The starting design was a 64-residue minibinder, its two helices and connecting loop resting against a PPC domain-containing protein from an unclassified member of the Parcubacteria group. All structures and binding outcomes described here were predicted, not measured.

Target sequence: MIVFKKGEDFIPALKRYFQKHKIKSASFFGLGGFLKAELAFYDLKTRKYNEKKFDGPFEVPSLVGNLAQAEGKDFMHIHAVLGKKNFQAFGGHLLSATVGGTLELTILPEAGLSRKLDKGTGLRLLNI

Starting binder: SPPPPGMTPADREEYLDIRMLLDMHRSGALKDPDQFDYGPLTKKEERDLERDLDELLARAAARR

Co-folded model of the target and the binder:
Amino acid sequence: MIVFKKGEDFIPALKRYFQKHKIKSASFFGLGGFLKAELAFYDLKTRKYNEKKFDGPFEVPSLVGNLAQAEGKDFMHIHAVLGKKNFQAFGGHLLSATVGGTLELTILPEAGLSRKLDKGTGLRLLNI
Amino acid sequence: SPPPPGMTPADREEYLDIRMLLDMHRSGALKDPDQFDYGPLTKKEERDLERDLDELLARAAARR
Repeated sequence: MIVFKKGEDFIPALKRYFQKHKIKSASFFGLGGFLKAELAFYDLKTRKYNEKKFDGPFEVPSLVGNLAQAEGKDFMHIHAVLGKKNFQAFGGHLLSATVGGTLELTILPEAGLSRKLDKGTGLRLLNI
Repeated sequence: SPPPPGMTPADREEYLDIRMLLDMHRSGALKDPDQFDYGPLTKKEERDLERDLDELLARAAARR
């Protein structure tokens, strides 16, 4: 279990954690809050991301992801759900976020996760 | 470019997929350096796609 503090840039902080502890493959999930976030939606027809920035604050009832290797480099794939103060929820592919009150993340070790370019989607998918 | 005659439906789909990825790469449209999930093709990825494209073309020519 790891905890991120208010105001941290979540994505760089998580990258630093994996690098510090020499973790190359993992699954992870968590919950908490964001002050702001940037999400993406992948359009399978155009093979492009539609990206949008959202000003919070948000509850984060679900954040899931994994760390794998793609072409010899770290590849983090993260999706999150964001809850508004009216309790409506939305989500997508997480590009960036600033931690709100806290973010609590459970990390599970994985063995040798890799990703490879998939011609049909244009995405680097898990090679299992 | 449209797929040449002599392709099965599956080969036609793969041809169009490869052409789209190569065209986007060569035009600079494949960009996502911050996330690793959809970015420029590596040289190996480009060569692998070009090899697969050549194989599809050869299969189509053999069927004509």

In the binder's first helix, Asp17 formed a salt bridge with target Arg47 and joined Glu14, Ile18 and Leu21 around target Lys119. The loop placed Asp37 against target Phe75 and Tyr38 against target Tyr49. In the second helix, Glu45 paired with target Arg124, and Asp52 with target Lys119. Each candidate was made from, and compared with, the best design so far, termed the reference.

## Candidate 1: E14D and D17E

The E14D and D17E changes seemed to hurt predicted binding. Both preserved negative charge in the first helix, but one shortened the acid paired with target Lys119 and the other lengthened the acid paired with target Arg47. Reach may therefore have mattered, although no reliable pose emerged to show how.

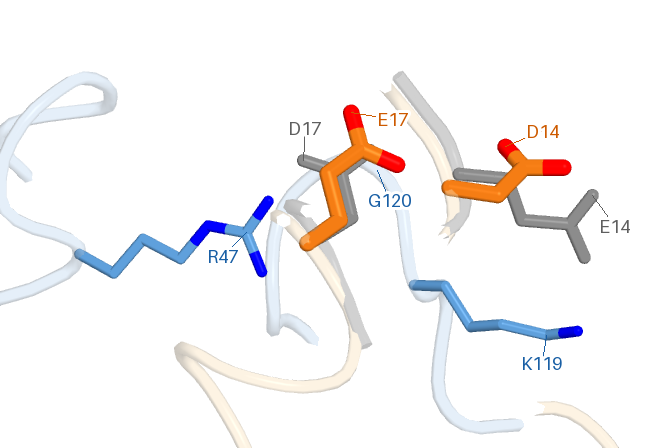
E14D and D17E near target Arg47, Lys119 and Gly120, with old side chains in gray, new ones in orange and target residues in blue. Dashes in these pictures mark polar contacts in a single prediction; the discussion ignores those that don't recur across predictions.

## Candidate 2: E45K

With E45K, the binder was expected to bind much less tightly. Binder Glu45 had formed a salt bridge with target Arg124 while lying close to the like-charged target Glu71. The lysine variant could not be placed confidently, suggesting that pairing with the arginine outweighed any repulsion between the acids.

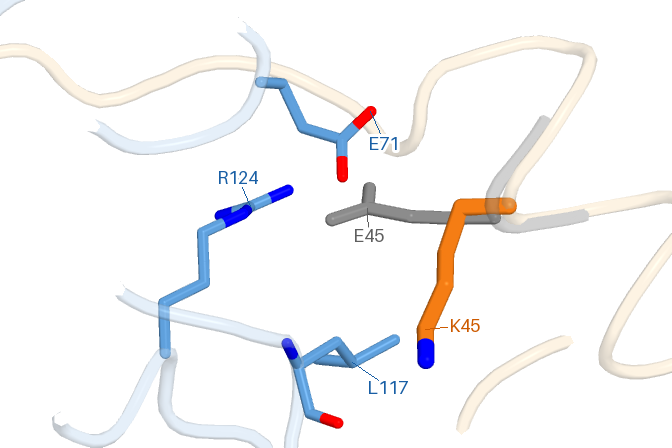
E45K laid onto the earlier design's pose, beside target Glu71, Leu117 and Arg124.

## Candidate 3: M20A and E45R

The predicted effect of M20A with E45R was strongly unfavorable for binding. Alanine removed most of a side chain that had rested on target Thr46 and Arg47, while arginine reversed the charge facing target Arg124. The pose was uncertain. Charge reversal was again a plausible cause, but the alanine could also have contributed.

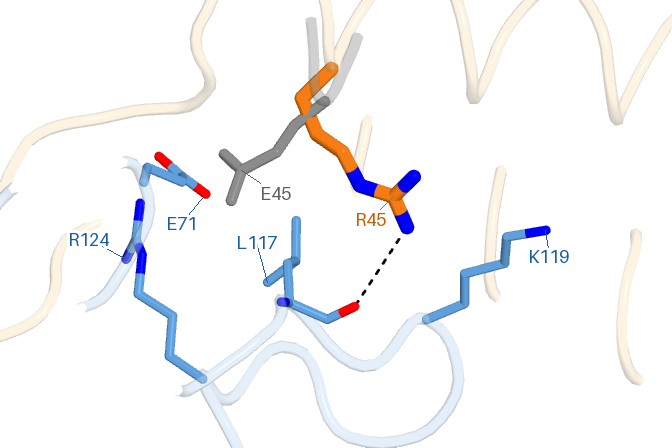
E45R with target Glu71, Leu117, Lys119 and Arg124.

## Candidate 4: D17Q and Y38W

Upon D17Q and Y38W, the complex was predicted to form less readily. The binder's neutral Gln17 still touched target Lys119 but lost the salt bridge and hydrogen bond to target Arg47. In the loop, Trp38 retained contact with target Tyr49 and reached His93 and Leu95. The added packing apparently did not compensate for the lost polar interactions.

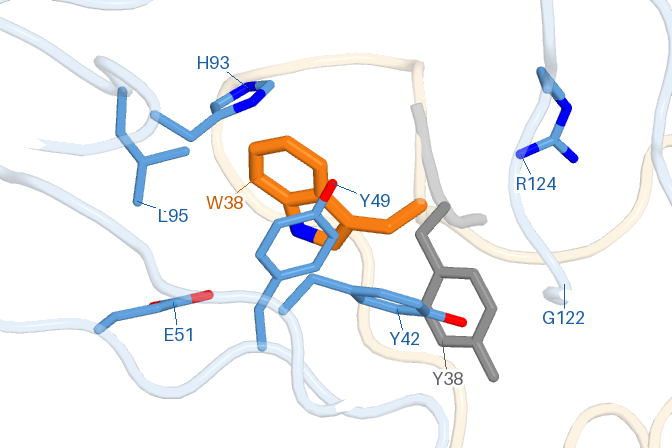
Y38W among target residues including Tyr49, His93 and Leu95.

## Candidate 5: E45I

What E45I produced was weaker predicted binding, so the starting design remained the reference. Isoleucine could in principle have suited target Leu117, but could not pair with target Arg124, and no dependable pose was found. The penalty was smaller than with lysine, consistent with removal of an attraction costing less than its replacement by repulsion.

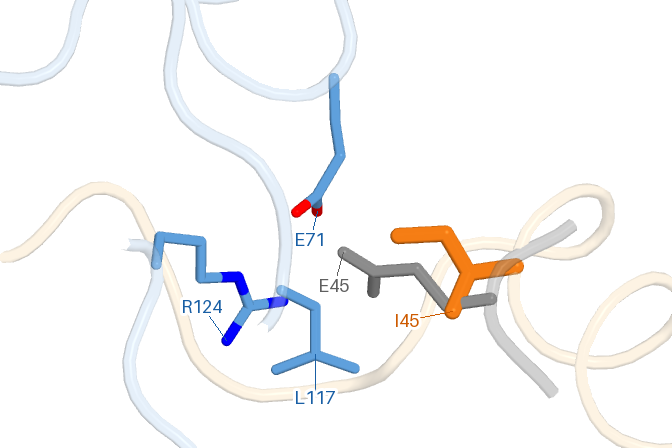
E45I beside target Glu71, Leu117 and Arg124.

## Candidate 6: M20W and F36L

The M20W and F36L changes seemed to help modelled binding, and this candidate became the reference. Binder Phe36 had made no consistent contact, whereas Leu36 settled against target His93 and Leu95, perhaps because a smaller hydrophobic group fitted that strand more easily. Binder Asp37 also gained a backbone-to-backbone hydrogen bond with target Arg124, and binder Tyr38 reached target Leu123.

In the first helix, Trp20 kept the methionine's contact with target Arg47 but not Thr46, and binder Met24 lost its packing. The new contacts thus lay in the loop, although neither edit was tested alone.

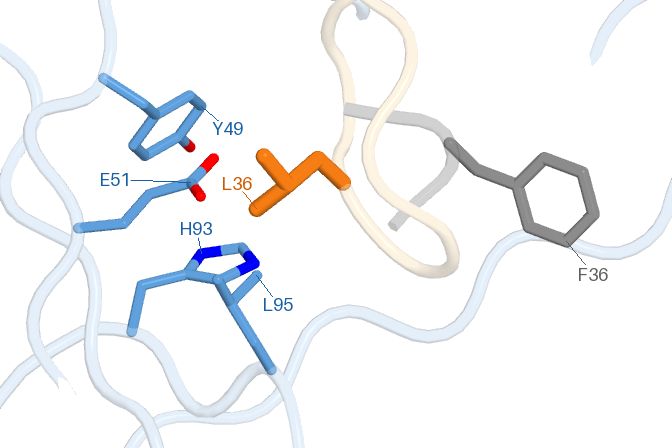
F36L near target Tyr49, His93 and Leu95, with the old binder laid onto the new pose.

## Candidate 7: D17E and L21K

With D17E and L21K, the binder was expected to bind far less tightly. The edits lengthened the acid paired with target Arg47 and introduced a positive charge where leucine had touched target Lys119. Repulsion between the lysines was plausible, but the complex was too uncertain to confirm it.

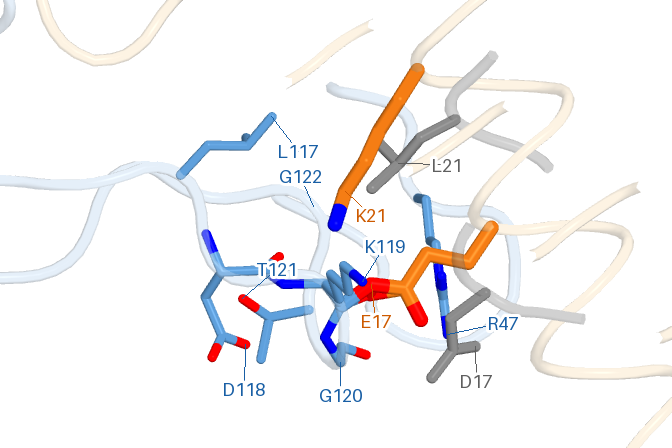
D17E and L21K with target Arg47 and the segment from Leu117 to Gly122.

## Candidate 8: L21I and Y38F

The computed effect of L21I with Y38F was unfavorable for binding. Binder Ile21 still met target Lys119 and also touched Gly122. Binder Phe38 stayed against target Tyr49 and Leu123 but lost contact with Tyr42 and Arg47, including tyrosine's hydrogen bond to the Arg47 backbone. Binder Glu45 also parted from target Leu117. Either these losses or the β-branched isoleucine, which suits helices less well than leucine, could have been responsible.

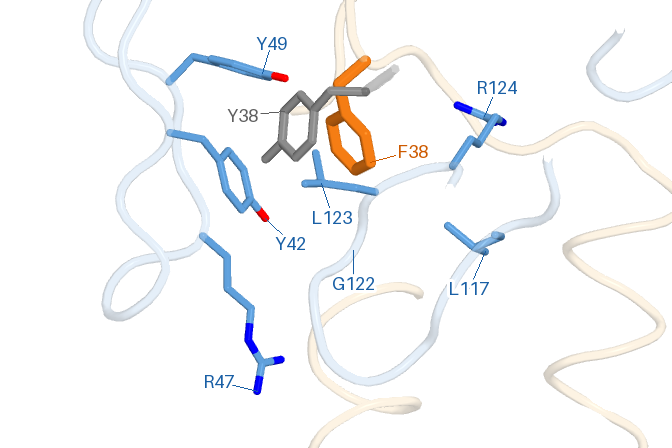
Y38F among target residues including Tyr42, Arg47, Tyr49 and Leu123.

## Candidate 9: L21Q

Upon L21Q, the modelled complex formed much less readily. Binder Leu21 had lain against target Lys119, whose long hydrocarbon stem offers a nonpolar surface despite its charged tip. A polar amide of similar size left no convincing pose, implying that hydrophobic character mattered here.

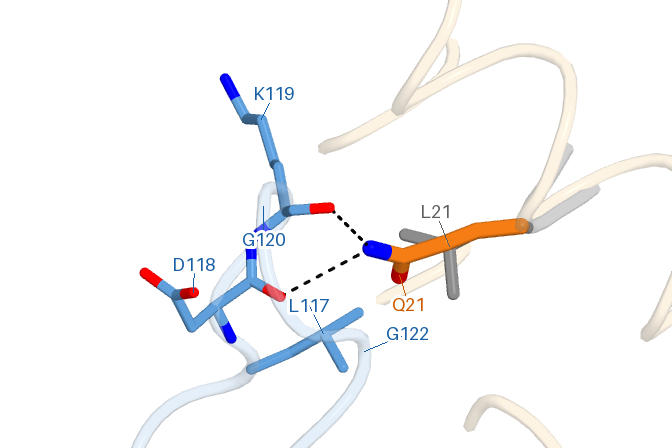
L21Q near target Leu117, Lys119 and Gly122.

## Candidate 10: P33N

What P33N produced was tighter predicted binding, and the edit was carried into the reference. Binder Pro33 had lacked a stable contact, and Asn33 only grazed target Glu51. The gains came from its neighbors: binder Asp34 formed a salt bridge with target Lys15, while binder Gln35 made a backbone hydrogen bond to target His93 and packed against Leu95. Removing proline's backbone constraint may have let the loop settle onto the target.

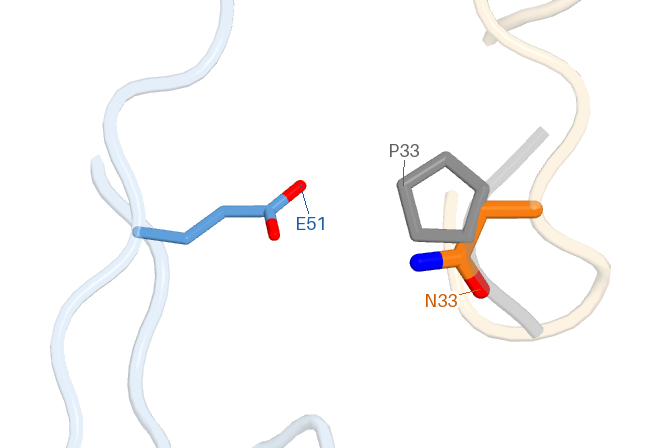
P33N beside target Glu51.

## Candidate 11: P40Y and T42S

The P40Y and T42S changes seemed to hurt computed binding. Binder Tyr40 preserved the backbone hydrogen bond to target Arg124, and binder Ser42 added a hydrogen bond to the existing contact with target Glu71. However, binder Asp37 lost hydrogen bonds to target Tyr49 and Arg124, and binder Glu45 no longer touched target Leu117. One local gain apparently came at the expense of the surrounding fit.

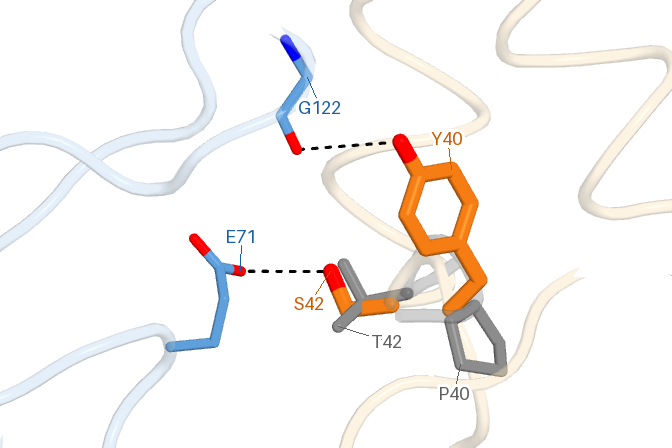
P40Y and T42S with target Glu71 and Gly122.

## Candidate 12: L36D and L49I

With L36D and L49I, the binder was expected to bind much less tightly. Binder Leu36 had covered target Tyr49, His93 and Leu95, but aspartate met target Phe75 instead. The loop's salt bridge to target Lys15 and hydrogen bond to His93 also disappeared, despite some new packing elsewhere. Because binder Ile49 kept the contact with target Lys119, placing a charge on a largely nonpolar patch was the likelier cause, though it was not isolated.

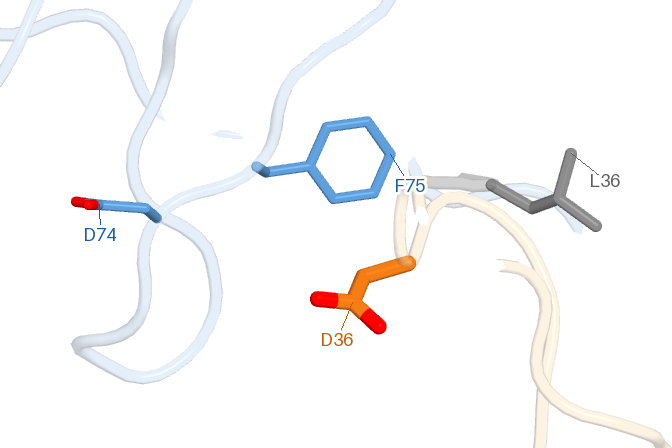
L36D near target Asp74 and Phe75, with the old binder laid onto the new pose.

## Candidate 13: D17E and L21I

The modelled effect of D17E with L21I was unfavorable for binding. Binder Ile21 retained the contact with target Lys119, while binder Glu17 lay against target Lys119 and Gly120 without aspartate's salt bridge to Arg47. The extra methylene may have misplaced the charge. Every candidate containing D17E had fared worse, but always alongside another edit.

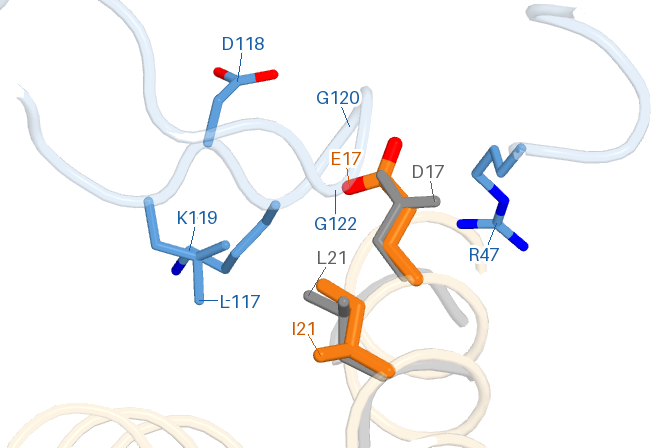
D17E and L21I near target Arg47, Lys119 and Gly120.

## Candidate 14: L36E and D52Q

Upon L36E and D52Q, the complex was predicted to form far less readily. An acid again replaced the leucine facing target Tyr49, His93 and Leu95, while glutamine removed the second helix's charge partner for target Lys119. Both could have been costly, and no trustworthy pose was available to distinguish them.

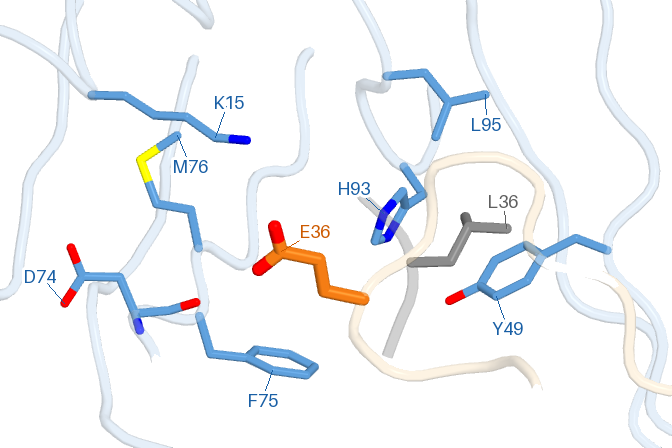
L36E among target residues including Tyr49, Phe75, His93 and Leu95.

## Candidate 15: D17L

What D17L produced was much weaker predicted binding. Binder Leu17 touched only target Gly120, giving up the salt bridge to Arg47 and the packing against Lys119. As a single edit, it offered the clearest evidence that this site between two basic side chains favored an acid.

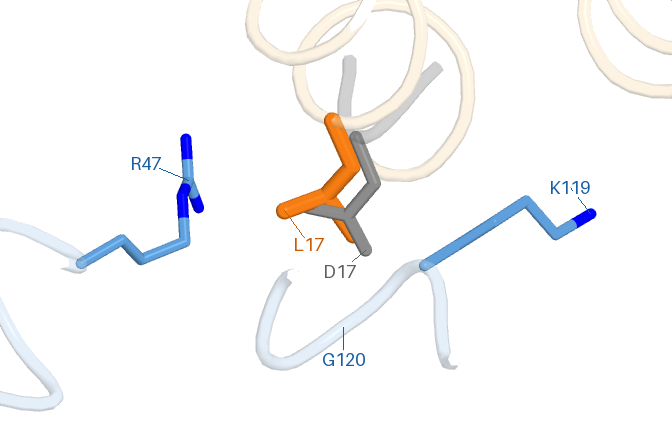
D17L with target Arg47, Lys119 and Gly120.

## Candidate 16: Q35M and Y38G

The Q35M and Y38G changes seemed to help predicted binding, and both entered the reference. Binder Met35 kept the backbone hydrogen bond to target His93 and extended its packing from Leu95 to Ile11 and Met76, a hydrophobic cluster suited to methionine. Binder Gly38 surrendered the ring's contacts with target Tyr42, Tyr49 and Leu123 but made a backbone hydrogen bond to Tyr49.

Further backbone hydrogen bonds linked binder Asp37 to target Tyr49 and Arg124, and binder Gly39 to Arg124. Glycine may have allowed a closer approach than any of the aromatic residues had, although the contributions of the two edits could not be separated.

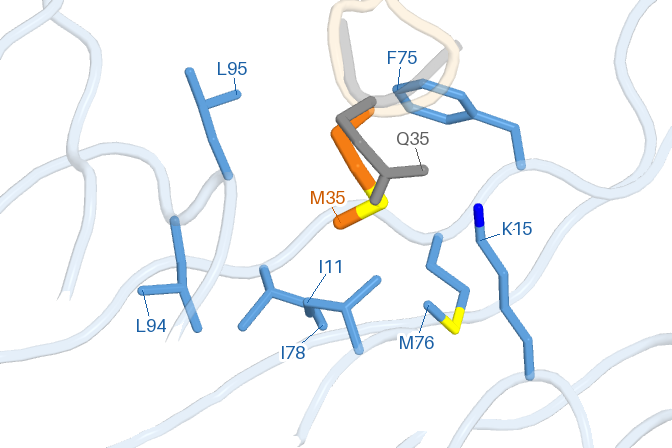
Q35M among target residues including Ile11, Met76 and Leu95.

## The resulting design and the target's preferences

Candidate 16 was the best design overall. It carried M20W, P33N, Q35M, F36L and Y38G, and its predicted binding was far better than that of the starting design, with a confidently modelled interface.

Final binder: SPPPPGMTPADREEYLDIRWLLDMHRSGALKDNDMLDGGPLTKKEERDLERDLDELLARAAARR

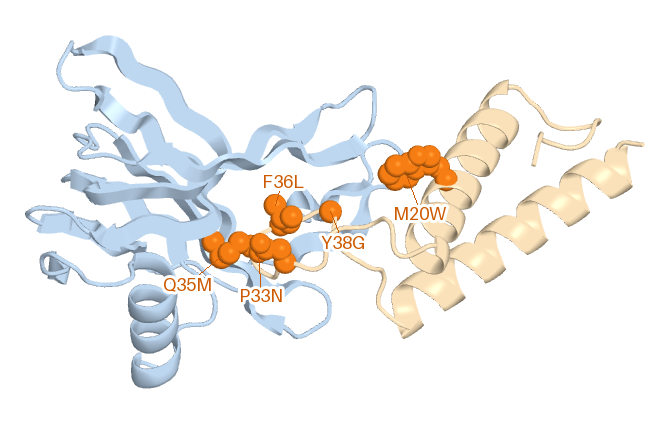
The final complex, with the target in pale blue, the binder in pale orange and side chains differing from the start as orange spheres.

On the binder's helices, the predictions favored acids facing the target's basic residues: Asp17 for target Arg47 and Glu45 for target Arg124. They also favored nonpolar Leu21 against target Lys119. Binder Glu14 and Asp52 supplied salt bridges to that lysine, though neither was edited alone.

In the binder's loop, the favored combination was hydrophobic side chains on an adaptable backbone. Met35 lay against target Ile11, Met76 and Leu95, and binder Leu36 against target Tyr49 and Leu95. Asparagine rather than proline at position 33, and glycine at 38, accompanied new backbone hydrogen bonds to the target's strands.

The predictions argued against removing the charge at binder positions 17 or 45, reversing it at 45, or making position 21 polar. Less directly, paired edits argued against lengthening Asp17, placing an acid at 36, or replacing Pro40 and Thr42 together. Added contacts were favored only where the salt bridges to target Arg47 and Arg124 and the loop's hydrogen bonds to the target's strands were preserved.